Substitutions in an antibody Fv against a DUF4019 domain-containing protein

The surface covered by the antibody had two parts: a helical stretch rich in charged and polar side chains, and a neighbouring patch where aromatic rings lay among polar residues. It belonged to a DUF4019 domain-containing protein from Bacteroidota, of which the sequence shown may be a single domain. All structures and effects on binding described here were computed, and none was measured.

Target sequence: MKKILLLSLLTFLTHYSYCQSTPESIVAEFFKEYPKGPAKAVETLYATNPWSTRNRDGIEQIKSEVNKLTLDYVGKYHGYEPITKRHAGNSFALHSYLVRYDRQPLRFTFEFYKADDKWIVYAFKFDSNIDDELEESAKLNYFSSEPK

Starting Fv: VH: EVQLQESGPSLVKPSQTLSLTCSVTGDSIDGTFWSWIRKFPGNKLEYMGYIFSDRLPAYHPSLKSRISITRDTSKNQHYLQLSSVTTEDTATYYCANDSELYWGEGTLVTVSA VL: DIVLTQSPATLSVTPGDSVSLSCRASQSVDRSVHWYQQKSHESPRLLIKYGTTRESGIPSRFSGSGSGTDFTLSINSVETEDFGMYFCQQDFSAPDTFGGGTKLEIK

Co-folded model of the target and the binder:
Amino acid sequence: MKKILLLSLLTFLTHYSYCQSTPESIVAEFFKEYPKGPAKAVETLYATNPWSTRNRDGIEQIKSEVNKLTLDYVGKYHGYEPITKRHAGNSFALHSYLVRYDRQPLRFTFEFYKADDKWIVYAFKFDSNIDDELEESAKLNYFSSEPK
Amino acid sequence: EVQLQESGPSLVKPSQTLSLTCSVTGDSIDGTFWSWIRKFPGNKLEYMGYIFSDRLPAYHPSLKSRISITRDTSKNQHYLQLSSVTTEDTATYYCANDSELYWGEGTLVTVSA
Amino acid sequence: DIVLTQSPATLSVTPGDSVSLSCRASQSVDRSVHWYQQKSHESPRLLIKYGTTRESGIPSRFSGSGSGTDFTLSINSVETEDFGMYFCQQDFSAPDTFGGGTKLEIK
């Protein structure tokens, strides 16, 4: 009885994971592939979105840009950690991550959309503005005033 | 209608430092990749290095000991310095945006005694 | 560094001829090859980006093809304004590299 129920639950969980991706699982796969080839990781990321070929030039640009994050420029990649998650309703999500390199961090931002029952990548970008934002945040906290 | 304009001396003596400025109008230099490229007599192009909106640039290995690329976001300018120049550094120097693939007008720099 | 080999070095044609310029990479650069035209005393003008995409404002007689290691710039019915130098660039793997150029000249 319990073994039969456990096997059925395991089969269901395996089927569920294979058929449905979450924003978190898409990000985890991206960062698993990233150190093997950043441009390929971006290509695979956008492969979740069947409409992405309408913006082929934009995808190629970001692939070229991530390939410039070289050992000589940022140092070795050491992993990622979440900064924030935001959503608009249940169908649009923004997840940002601190990406650690020897020389400096970068922020990777992913946007996801679920029109029906499947999450796809809507947008991906990176920037180096974390320190300016933290400095601004520290001023707000200290003086209890809002920046412009 | 982004425009890039190189400026600096057209003649530099051997052993001196070549200093060039790239002035950008119609776009901010923050948030994209900016580079310096030179074209030698005989039409050979060399990618010298780049900077993304952070504190450290990346350089071509052959220039690493002599090159400096810096920026000033408040003036919307980025800069090239190449030290210990020789006559082999005579070239037309371009600044460029690597992300959107547009180039400045270029400036000829001659290294001559 | 990825070596880009352009051929031929010089191409002599009359206006109205159709031509093809080759750019071969020493290893795969995916789609990340860009084609430029440079006339005397001018800056490089982007023609084709990412192997096949014609830049806005570029005449339709210019087209690009290829991926991986072999790329071609085609000019259908060369016009007198097309004479000059043509360069390919790869930005797939740092450092960016350029081909040696093809000079398109009047016969």
């Amino acid at each position: 009885m319990k073994k039969i129920l456990l096997l059925s639950l395991l089969t269901f969980l395996t089927h569920y994971s294979y058929c449905q991706s979450t924003p978190e699982s898409i990000v985890a796969e991206f960062f698993k592939e990233y150190p093997k080839g950043p441009a390929k990781a971006v290509e695979t990321l956008y492969a979740t979105n069947p409409w992405s070929t309408r913006n082929r030039d934009g995808i190629e640009q970001i692939k070229s840009e991530v390939n410039k994050l070289t050992l000589d420029y940022v140092g070795k990649y050491h992993g990622y950690e979440p900064i924030t998650k935001r959503h608009a309703g249940n169908s649009f999500a923004l997840h940002s991550y601190l990406v650690r390199y020897d020389r400096q961090p970068l922020r990777f931002t992913f946007e996801f959309y679920k029109a029906d029952d499947k999450w796809i990548v809507y947008a991906f970008k990176f920037d180096s503005n974390i320190d300016d934002e933290l400095e601004e945040s520290a001023k707000l906290n200290y003086f209890s005033s809002e920046p412009k | 209608e982004v425009q890039l304009q190189e400026s600096g001396p057209s003649l530099v003596k051997p052993s001196q430092t070549l200093s060039l400025t790239c002035s950008v109008t119609g776009d901010s230099i923050d948030g994209t990749f900016w580079s310096w490229i030179r074209k030698f007599p005989g039409n050979k192009l060399e990618y010298m290095g780049y900077i993304f909106s952070d504190r450290l640039p990346a350089y071509h290995p052959s220039l690493k000991s002599r090159i400096s690329i810096t920026r000033d976001t408040s003036k919307n300018q980025h800069y090239l310095q190449l030290s210990s120049v020789t006559t082999e550094d005579t070239a037309t120097y371009y600044c460029a945006n690597d992300s959107e693939l547009y180039w400045g007008e270029g400036t000829l720099v001659t290294v001559s005694a | 560094d990825i070596v880009l080999t352009q051929s031929p070095a010089t191409l002599s044609v009359t206006p109205g001829d159709s031509v093809s310029l080759s750019c071969r990479a020493s290893q795969s650069v995916d789609r990340s090859v860009h084609w430029y035209q440079q006339k005397s005393h001018e800056s490089p003008r982007l023609l084709i980006k990412y192997g096949t995409t014609r830049e806005s404002g570029i005449p339709s007689r210019f087209s690009g093809s290829g991926s991986g290691t072999d790329f071609t710039l085609s000019i259908n019915s060369v016009e007198t304004e097309d004479f000059g130098m043509y360069f390919c660039q790869q930005d797939f793997s740092a450092p960016d590299t350029f081909g040696g150029g093809t000079k398109l000249e009047i016969k």

Antibody residues are marked HC (heavy chain) or LC (light chain), and unmarked residues belong to the target. Numbering runs sequentially along each chain and follows no antibody scheme.

In the starting model, the LC loops and HC CDR3 lay along the helical stretch from Arg56 to Lys68, while HC CDR2 covered the patch around Tyr73 and Phe126. Each step was made on, and compared with, the best design so far, called the parent sequence.

1. HC Phe33→His replaced a CDR1 ring that rested against Glu65, Lys68 and Phe126. The variant came out far behind in the prediction and was discarded. No reliable complex was obtained, so its contacts could not be read. Histidine is smaller and more polar than phenylalanine, and it may have filled the space between the helix and Phe126 poorly.

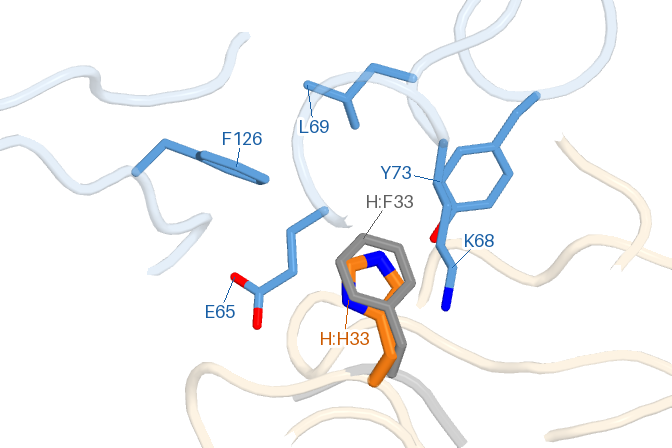
HC Phe33→His beside Glu65, Lys68, Leu69, Tyr73 and Phe126, with the old side chain in gray, the new one in orange and target residues in blue. These views use one predicted model apiece and draw its polar contacts as dashes; the discussion ignores those that don't recur across predictions.

2. HC Tyr50→Phe, HC Pro57→Ala and LC Arg31→Ser were made together. HC Tyr50, in CDR2, lay against Lys68 and Tyr73 and hydrogen-bonded to the Lys68 backbone, while HC Pro57 grazed Tyr73. LC Arg31, in CDR1, formed a salt bridge with Glu60 but sat near the positive Arg56 and Lys63. The combination was predicted to be neutral, and the parent sequence stood. HC Phe50 kept the ring contacts without the hydrogen bond, HC Ala57 remained marginal, and LC Ser31 made no lasting contact. The hydroxyl and the salt bridge thus seemed dispensable, although gains and losses could have cancelled.

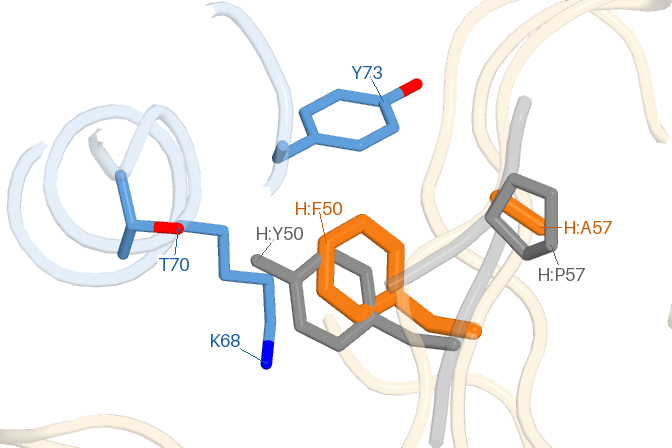
HC Tyr50→Phe and HC Pro57→Ala with target Lys68, Thr70 and Tyr73.

3. LC Tyr50→Leu changed a CDR2 residue that lay across Asp57, Glu60 and Gln61. By the model, the variant was much less likely to bind, and it was dropped. The Fv could not be placed with confidence. A branched, wholly nonpolar side chain was probably a poor substitute for a flat ring with a polar tip on this hydrophilic face of the helix.

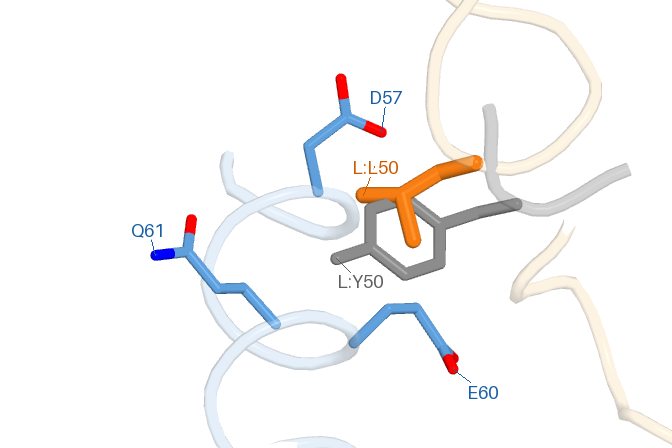
LC Tyr50→Leu with target Asp57, Glu60 and Gln61.

4. HC Asp30→Ser, HC Asp54→Val and HC Glu100→Tyr removed an acidic residue from each HC CDR. HC Asp30 had only brushed Asn129, HC Asp54 had no regular partner, and HC Glu100 had just reached Gln61. The set was predicted to be strongly deleterious and was not kept. It gave no dependable structure. The sparse original contacts did not explain the loss, and no single substitution could be blamed.

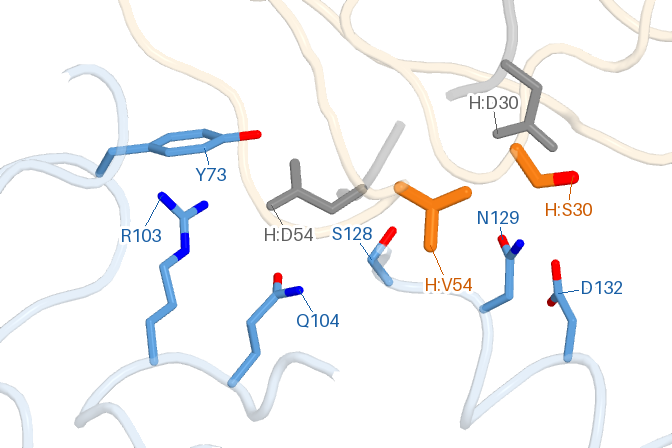
HC Asp54→Val and HC Asp30→Ser with target Tyr73, Arg103, Gln104, Ser128, Asn129 and Asp132.

5. HC Tyr50→Ser put a small polar side chain in place of the tyrosine that contacted Lys68 and Tyr73. The variant was predicted to bind worse and was set aside. Serine made no stable contact, and HC Phe52 also lost its hold on Tyr73, although new contacts appeared elsewhere, including a hydrogen bond from HC Thr32 to Glu65. Taken with step 2, this suggested that the ring mattered more than the hydroxyl.

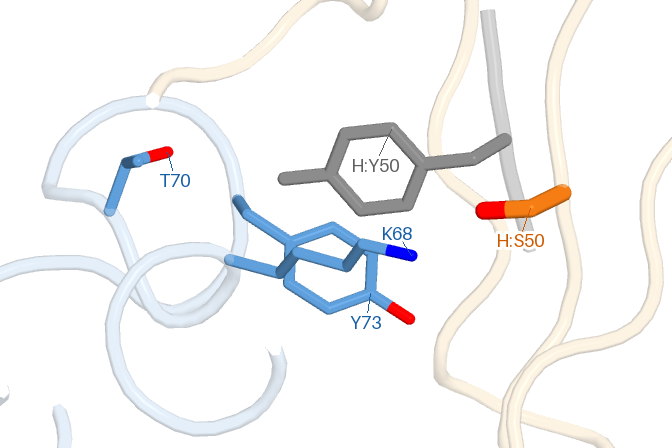
HC Tyr50→Ser with target Lys68, Thr70 and Tyr73.

6. LC Ala94→Gln lengthened a CDR3 side chain that had scarcely reached Asn67 and Thr70. It came out ahead in the prediction and entered the parent sequence. The glutamine settled against Lys68 and Thr70. Its extra length probably closed a gap at the end of the helix, where an uncharged amide suited the polar surroundings.

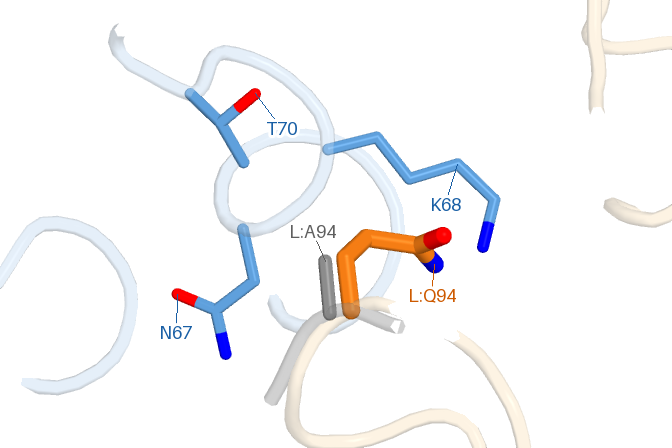
LC Ala94→Gln with target Asn67, Lys68 and Thr70.

7. LC Ser32→Tyr enlarged a CDR1 residue in faint contact with Glu60. Predicted binding was far worse, so serine was retained. The tyrosine skimmed Ala39, Glu60, Lys63 and Asn67 without seating against any of them, and the salt bridge from LC Asp30 to Lys63 disappeared. The ring may have displaced its neighbours while offering little in return.

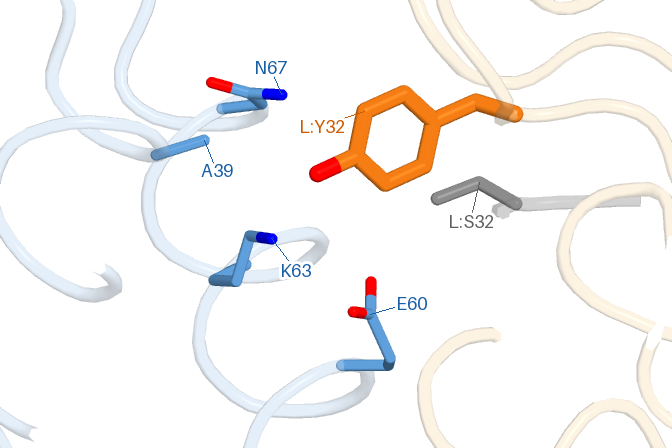
LC Ser32→Tyr with target Ala39, Glu60, Lys63 and Asn67.

8. HC Asp98→Gly removed a CDR3 side chain that lay against Lys68 and formed a salt bridge with it. This variant fell far behind in the prediction and was rejected. Glycine kept only a trace of contact with the lysine. Loss of the charge pair was the likely cause, perhaps compounded by a more flexible loop.

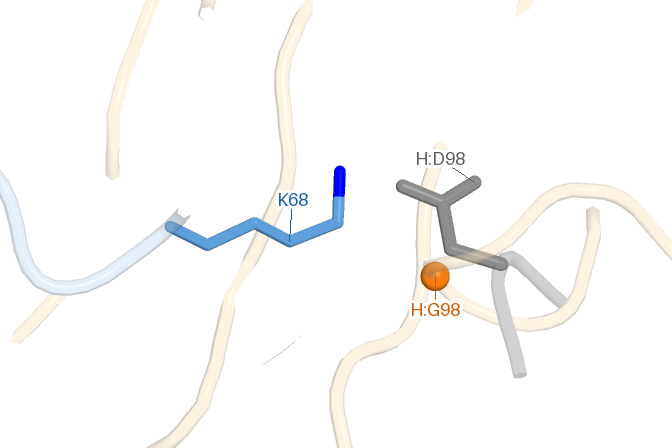
HC Asp98→Gly with target Lys68.

9. HC Phe52→Leu, HC Arg55→Asn and HC Pro57→Ala all fell within CDR2. HC Phe52 had contacted Tyr73, Phe126 and Asp127, with a backbone hydrogen bond to Tyr73. HC Arg55 had paired with Asp131, and HC Pro57 had grazed Tyr73. The variant came out level in the prediction and was not adopted. HC Leu52 kept only the backbone bond, and the salt bridge was gone. However, HC Phe33 now reached Tyr73 and HC Tyr47 hydrogen-bonded to Lys68, which may have offset those losses.

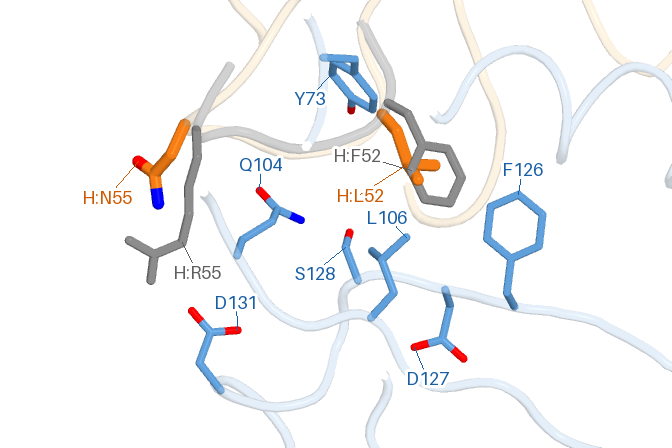
HC Phe52→Leu and HC Arg55→Asn with target Tyr73, Gln104, Leu106, Phe126, Asp127, Ser128 and Asp131.

10. HC Tyr50→Asn placed an amide where the ring had met Lys68 and Tyr73. The model rated the variant less likely to bind, and tyrosine stayed. Asparagine made only glancing contact with both residues, and LC Gln94 left Thr70 while gaining a hydrogen bond to the Lys68 backbone. As with serine, a short polar group apparently could not replace the broad face of a ring.

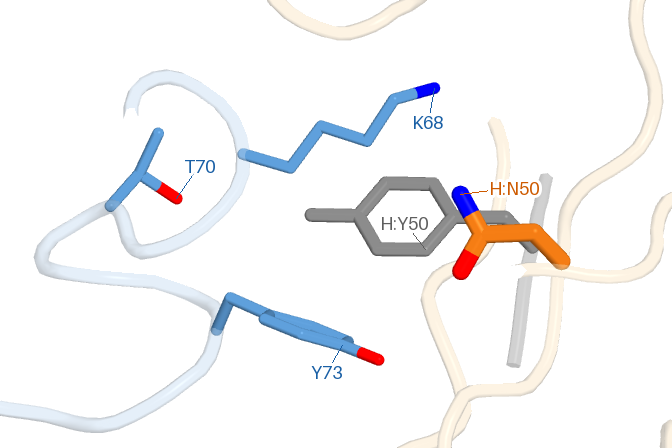
HC Tyr50→Asn with target Lys68, Thr70 and Tyr73.

11. HC Asp30→Lys reversed the charge of a CDR1 residue that lightly touched Asn129. The substitution was predicted to be neutral, leaving the parent sequence unchanged. The lysine did form a salt bridge with Asp132. Such pairs at the rim of an interface often yield little, because water solvates the separate charges well and a long side chain loses freedom on pairing.

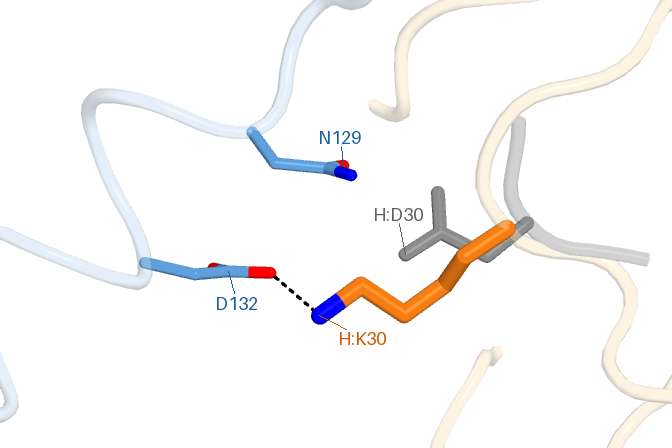
HC Asp30→Lys with target Asn129 and Asp132.

12. LC Asp91→Lys reversed a charge in CDR3, where the aspartate hydrogen-bonded to Ser64 through both backbone and side chain. The variant was predicted to bind better and became the parent sequence. The lysine kept only the backbone bond and lay near the like charge of Lys68, while HC Asp98 lost its close fit against Lys68 but kept the salt bridge. These contacts did not account for the gain.

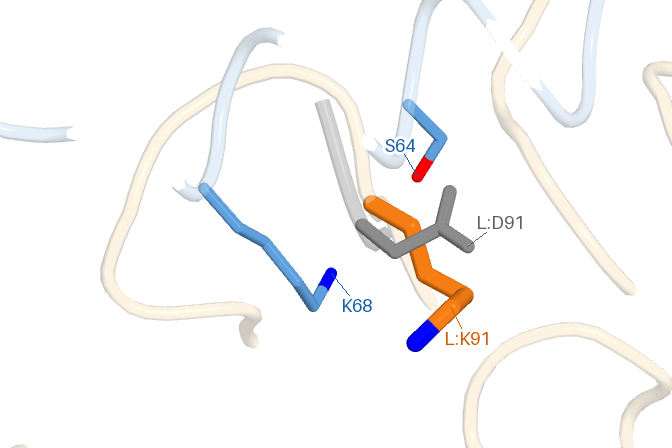
LC Asp91→Lys with target Ser64 and Lys68.

13. HC Phe52→Leu was made alone. In this parent sequence the ring contacted Tyr73, Phe126, Asp127 and Ser128, and its backbone bonded to Tyr73. The substitution was predicted to be deleterious and was not kept. Leucine held on to Phe126 only, probably because it could not span the patch as the ring had. The level result in step 9 may have depended on the accompanying substitutions or on the earlier parent sequence.

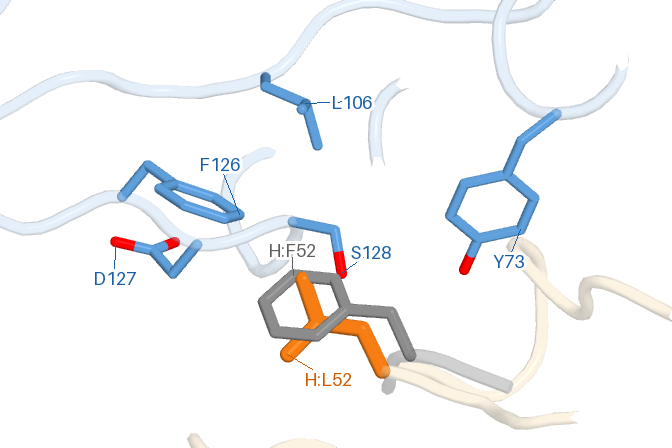
HC Phe52→Leu with target Tyr73, Leu106, Phe126, Asp127 and Ser128.

14. HC Ser99→Thr, LC Tyr50→Asn and LC Phe92→Gly changed residues facing the helix. HC Ser99, in CDR3, had touched Gln61 and hydrogen-bonded to Glu65. LC Tyr50 had covered Asp57, Glu60 and Gln61, and the backbone of LC Phe92 had bonded to Asn67. The variant was far less likely to bind, by the model, and was discarded. No trustworthy complex emerged. Loss of the LC Tyr50 ring recalled step 3, but any of the substitutions could have contributed.

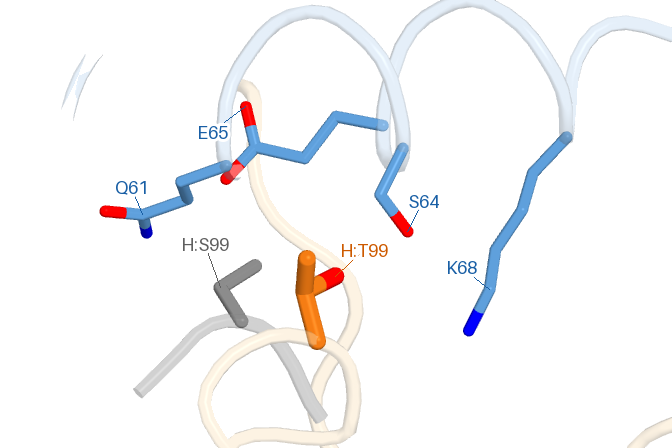
HC Ser99→Thr with target Gln61, Ser64, Glu65 and Lys68.

15. HC Ser99→Asn changed only the serine that met Gln61 and Glu65. The prediction put it far behind the parent sequence, which was retained. Asparagine still hydrogen-bonded to Glu65 but no longer fitted against Gln61. This modest change hardly explained so large an effect, though the site may have had room only for a very small side chain.

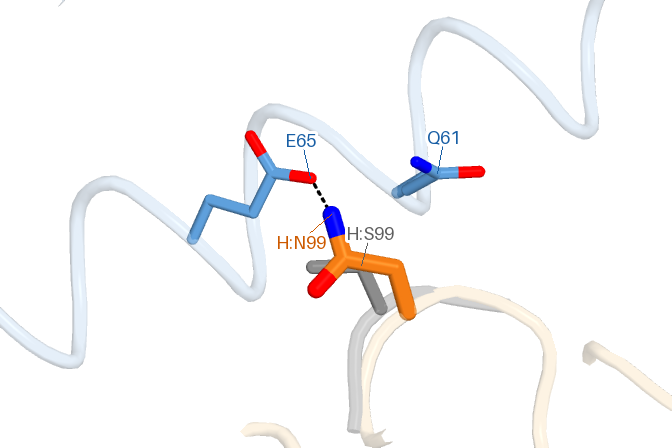
HC Ser99→Asn with target Gln61 and Glu65.

16. HC Asp30→Lys, HC Asp54→His and LC Arg31→Tyr were combined. HC Asp30 had brushed Asn129, and in this parent sequence HC Asp54 hydrogen-bonded to Ser128 close to the like charge of Asp131. LC Arg31 had lain against Arg56 and Glu60, pairing with the glutamate but bringing its charge near Arg56 and Lys63. The set was predicted to be beneficial and was carried forward. HC Lys30 paired with Asp132, HC His54 just reached Asp131, and LC Tyr31 rested against Arg56 and Glu60. Elsewhere, HC Phe52 gained contact with Leu106, HC Glu100 with Gln61 and LC Phe92 with Ala39. Since HC Asp30→Lys alone had been neutral in step 11, relief of repulsion at the other two sites was a plausible cause, but neither was tested in isolation.

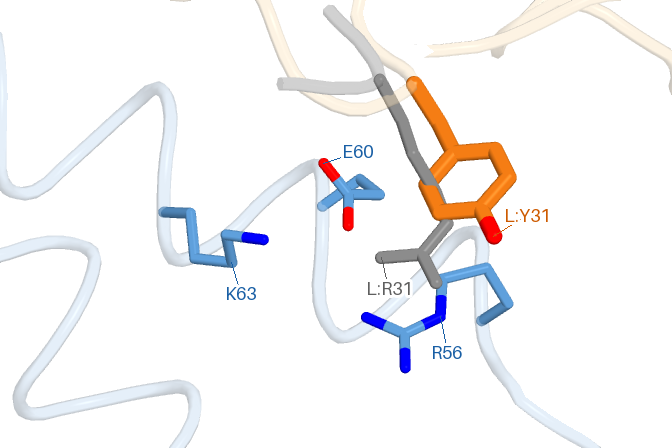
LC Arg31→Tyr with target Arg56, Glu60 and Lys63.

The design from step 16 was the best overall and came out far ahead of the starting Fv in the prediction, with a confidently modelled interface. It carried HC Asp30→Lys, HC Asp54→His, LC Arg31→Tyr, LC Asp91→Lys and LC Ala94→Gln.

Final Fv: VH: EVQLQESGPSLVKPSQTLSLTCSVTGDSIKGTFWSWIRKFPGNKLEYMGYIFSHRLPAYHPSLKSRISITRDTSKNQHYLQLSSVTTEDTATYYCANDSELYWGEGTLVTVSA VL: DIVLTQSPATLSVTPGDSVSLSCRASQSVDYSVHWYQQKSHESPRLLIKYGTTRESGIPSRFSGSGSGTDFTLSINSVETEDFGMYFCQQKFSQPDTFGGGTKLEIK

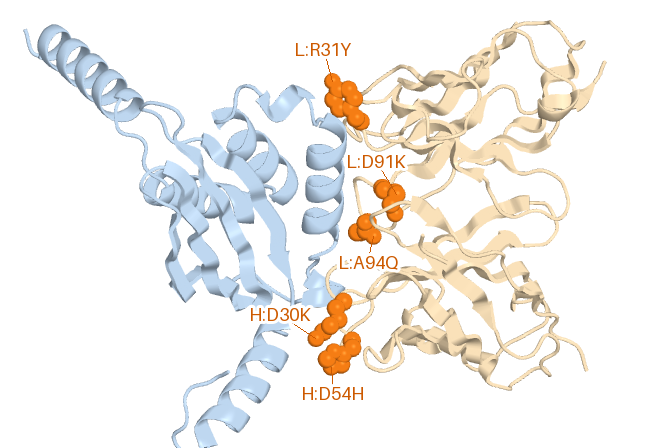
The whole final complex, with the target in pale blue, the Fv in pale orange and the side chains that differ from the start as orange spheres.

Against this target, the predictions favored a core of aromatic rings: HC Phe33 between the helix and Phe126, a ring at HC 50 against Lys68 and Tyr73, HC Phe52 across the aromatic patch, and LC Tyr50 along the helix. Around Lys68 they favored an acidic partner at HC 98 and the longer reach of glutamine at LC 94, with a small serine at HC 99 facing Gln61 and Glu65. Lysine was preferred to aspartate at LC 91, for reasons the contacts did not reveal. At the edges, LC Tyr31, HC His54 and HC Lys30 were favored as a group that removed like-charge neighbours and added a salt bridge, although that bridge alone made no clear difference. The predictions weighed against trading the core rings for smaller or aliphatic side chains, removing the acid at HC 98, and adding bulk at LC 32 or HC 99.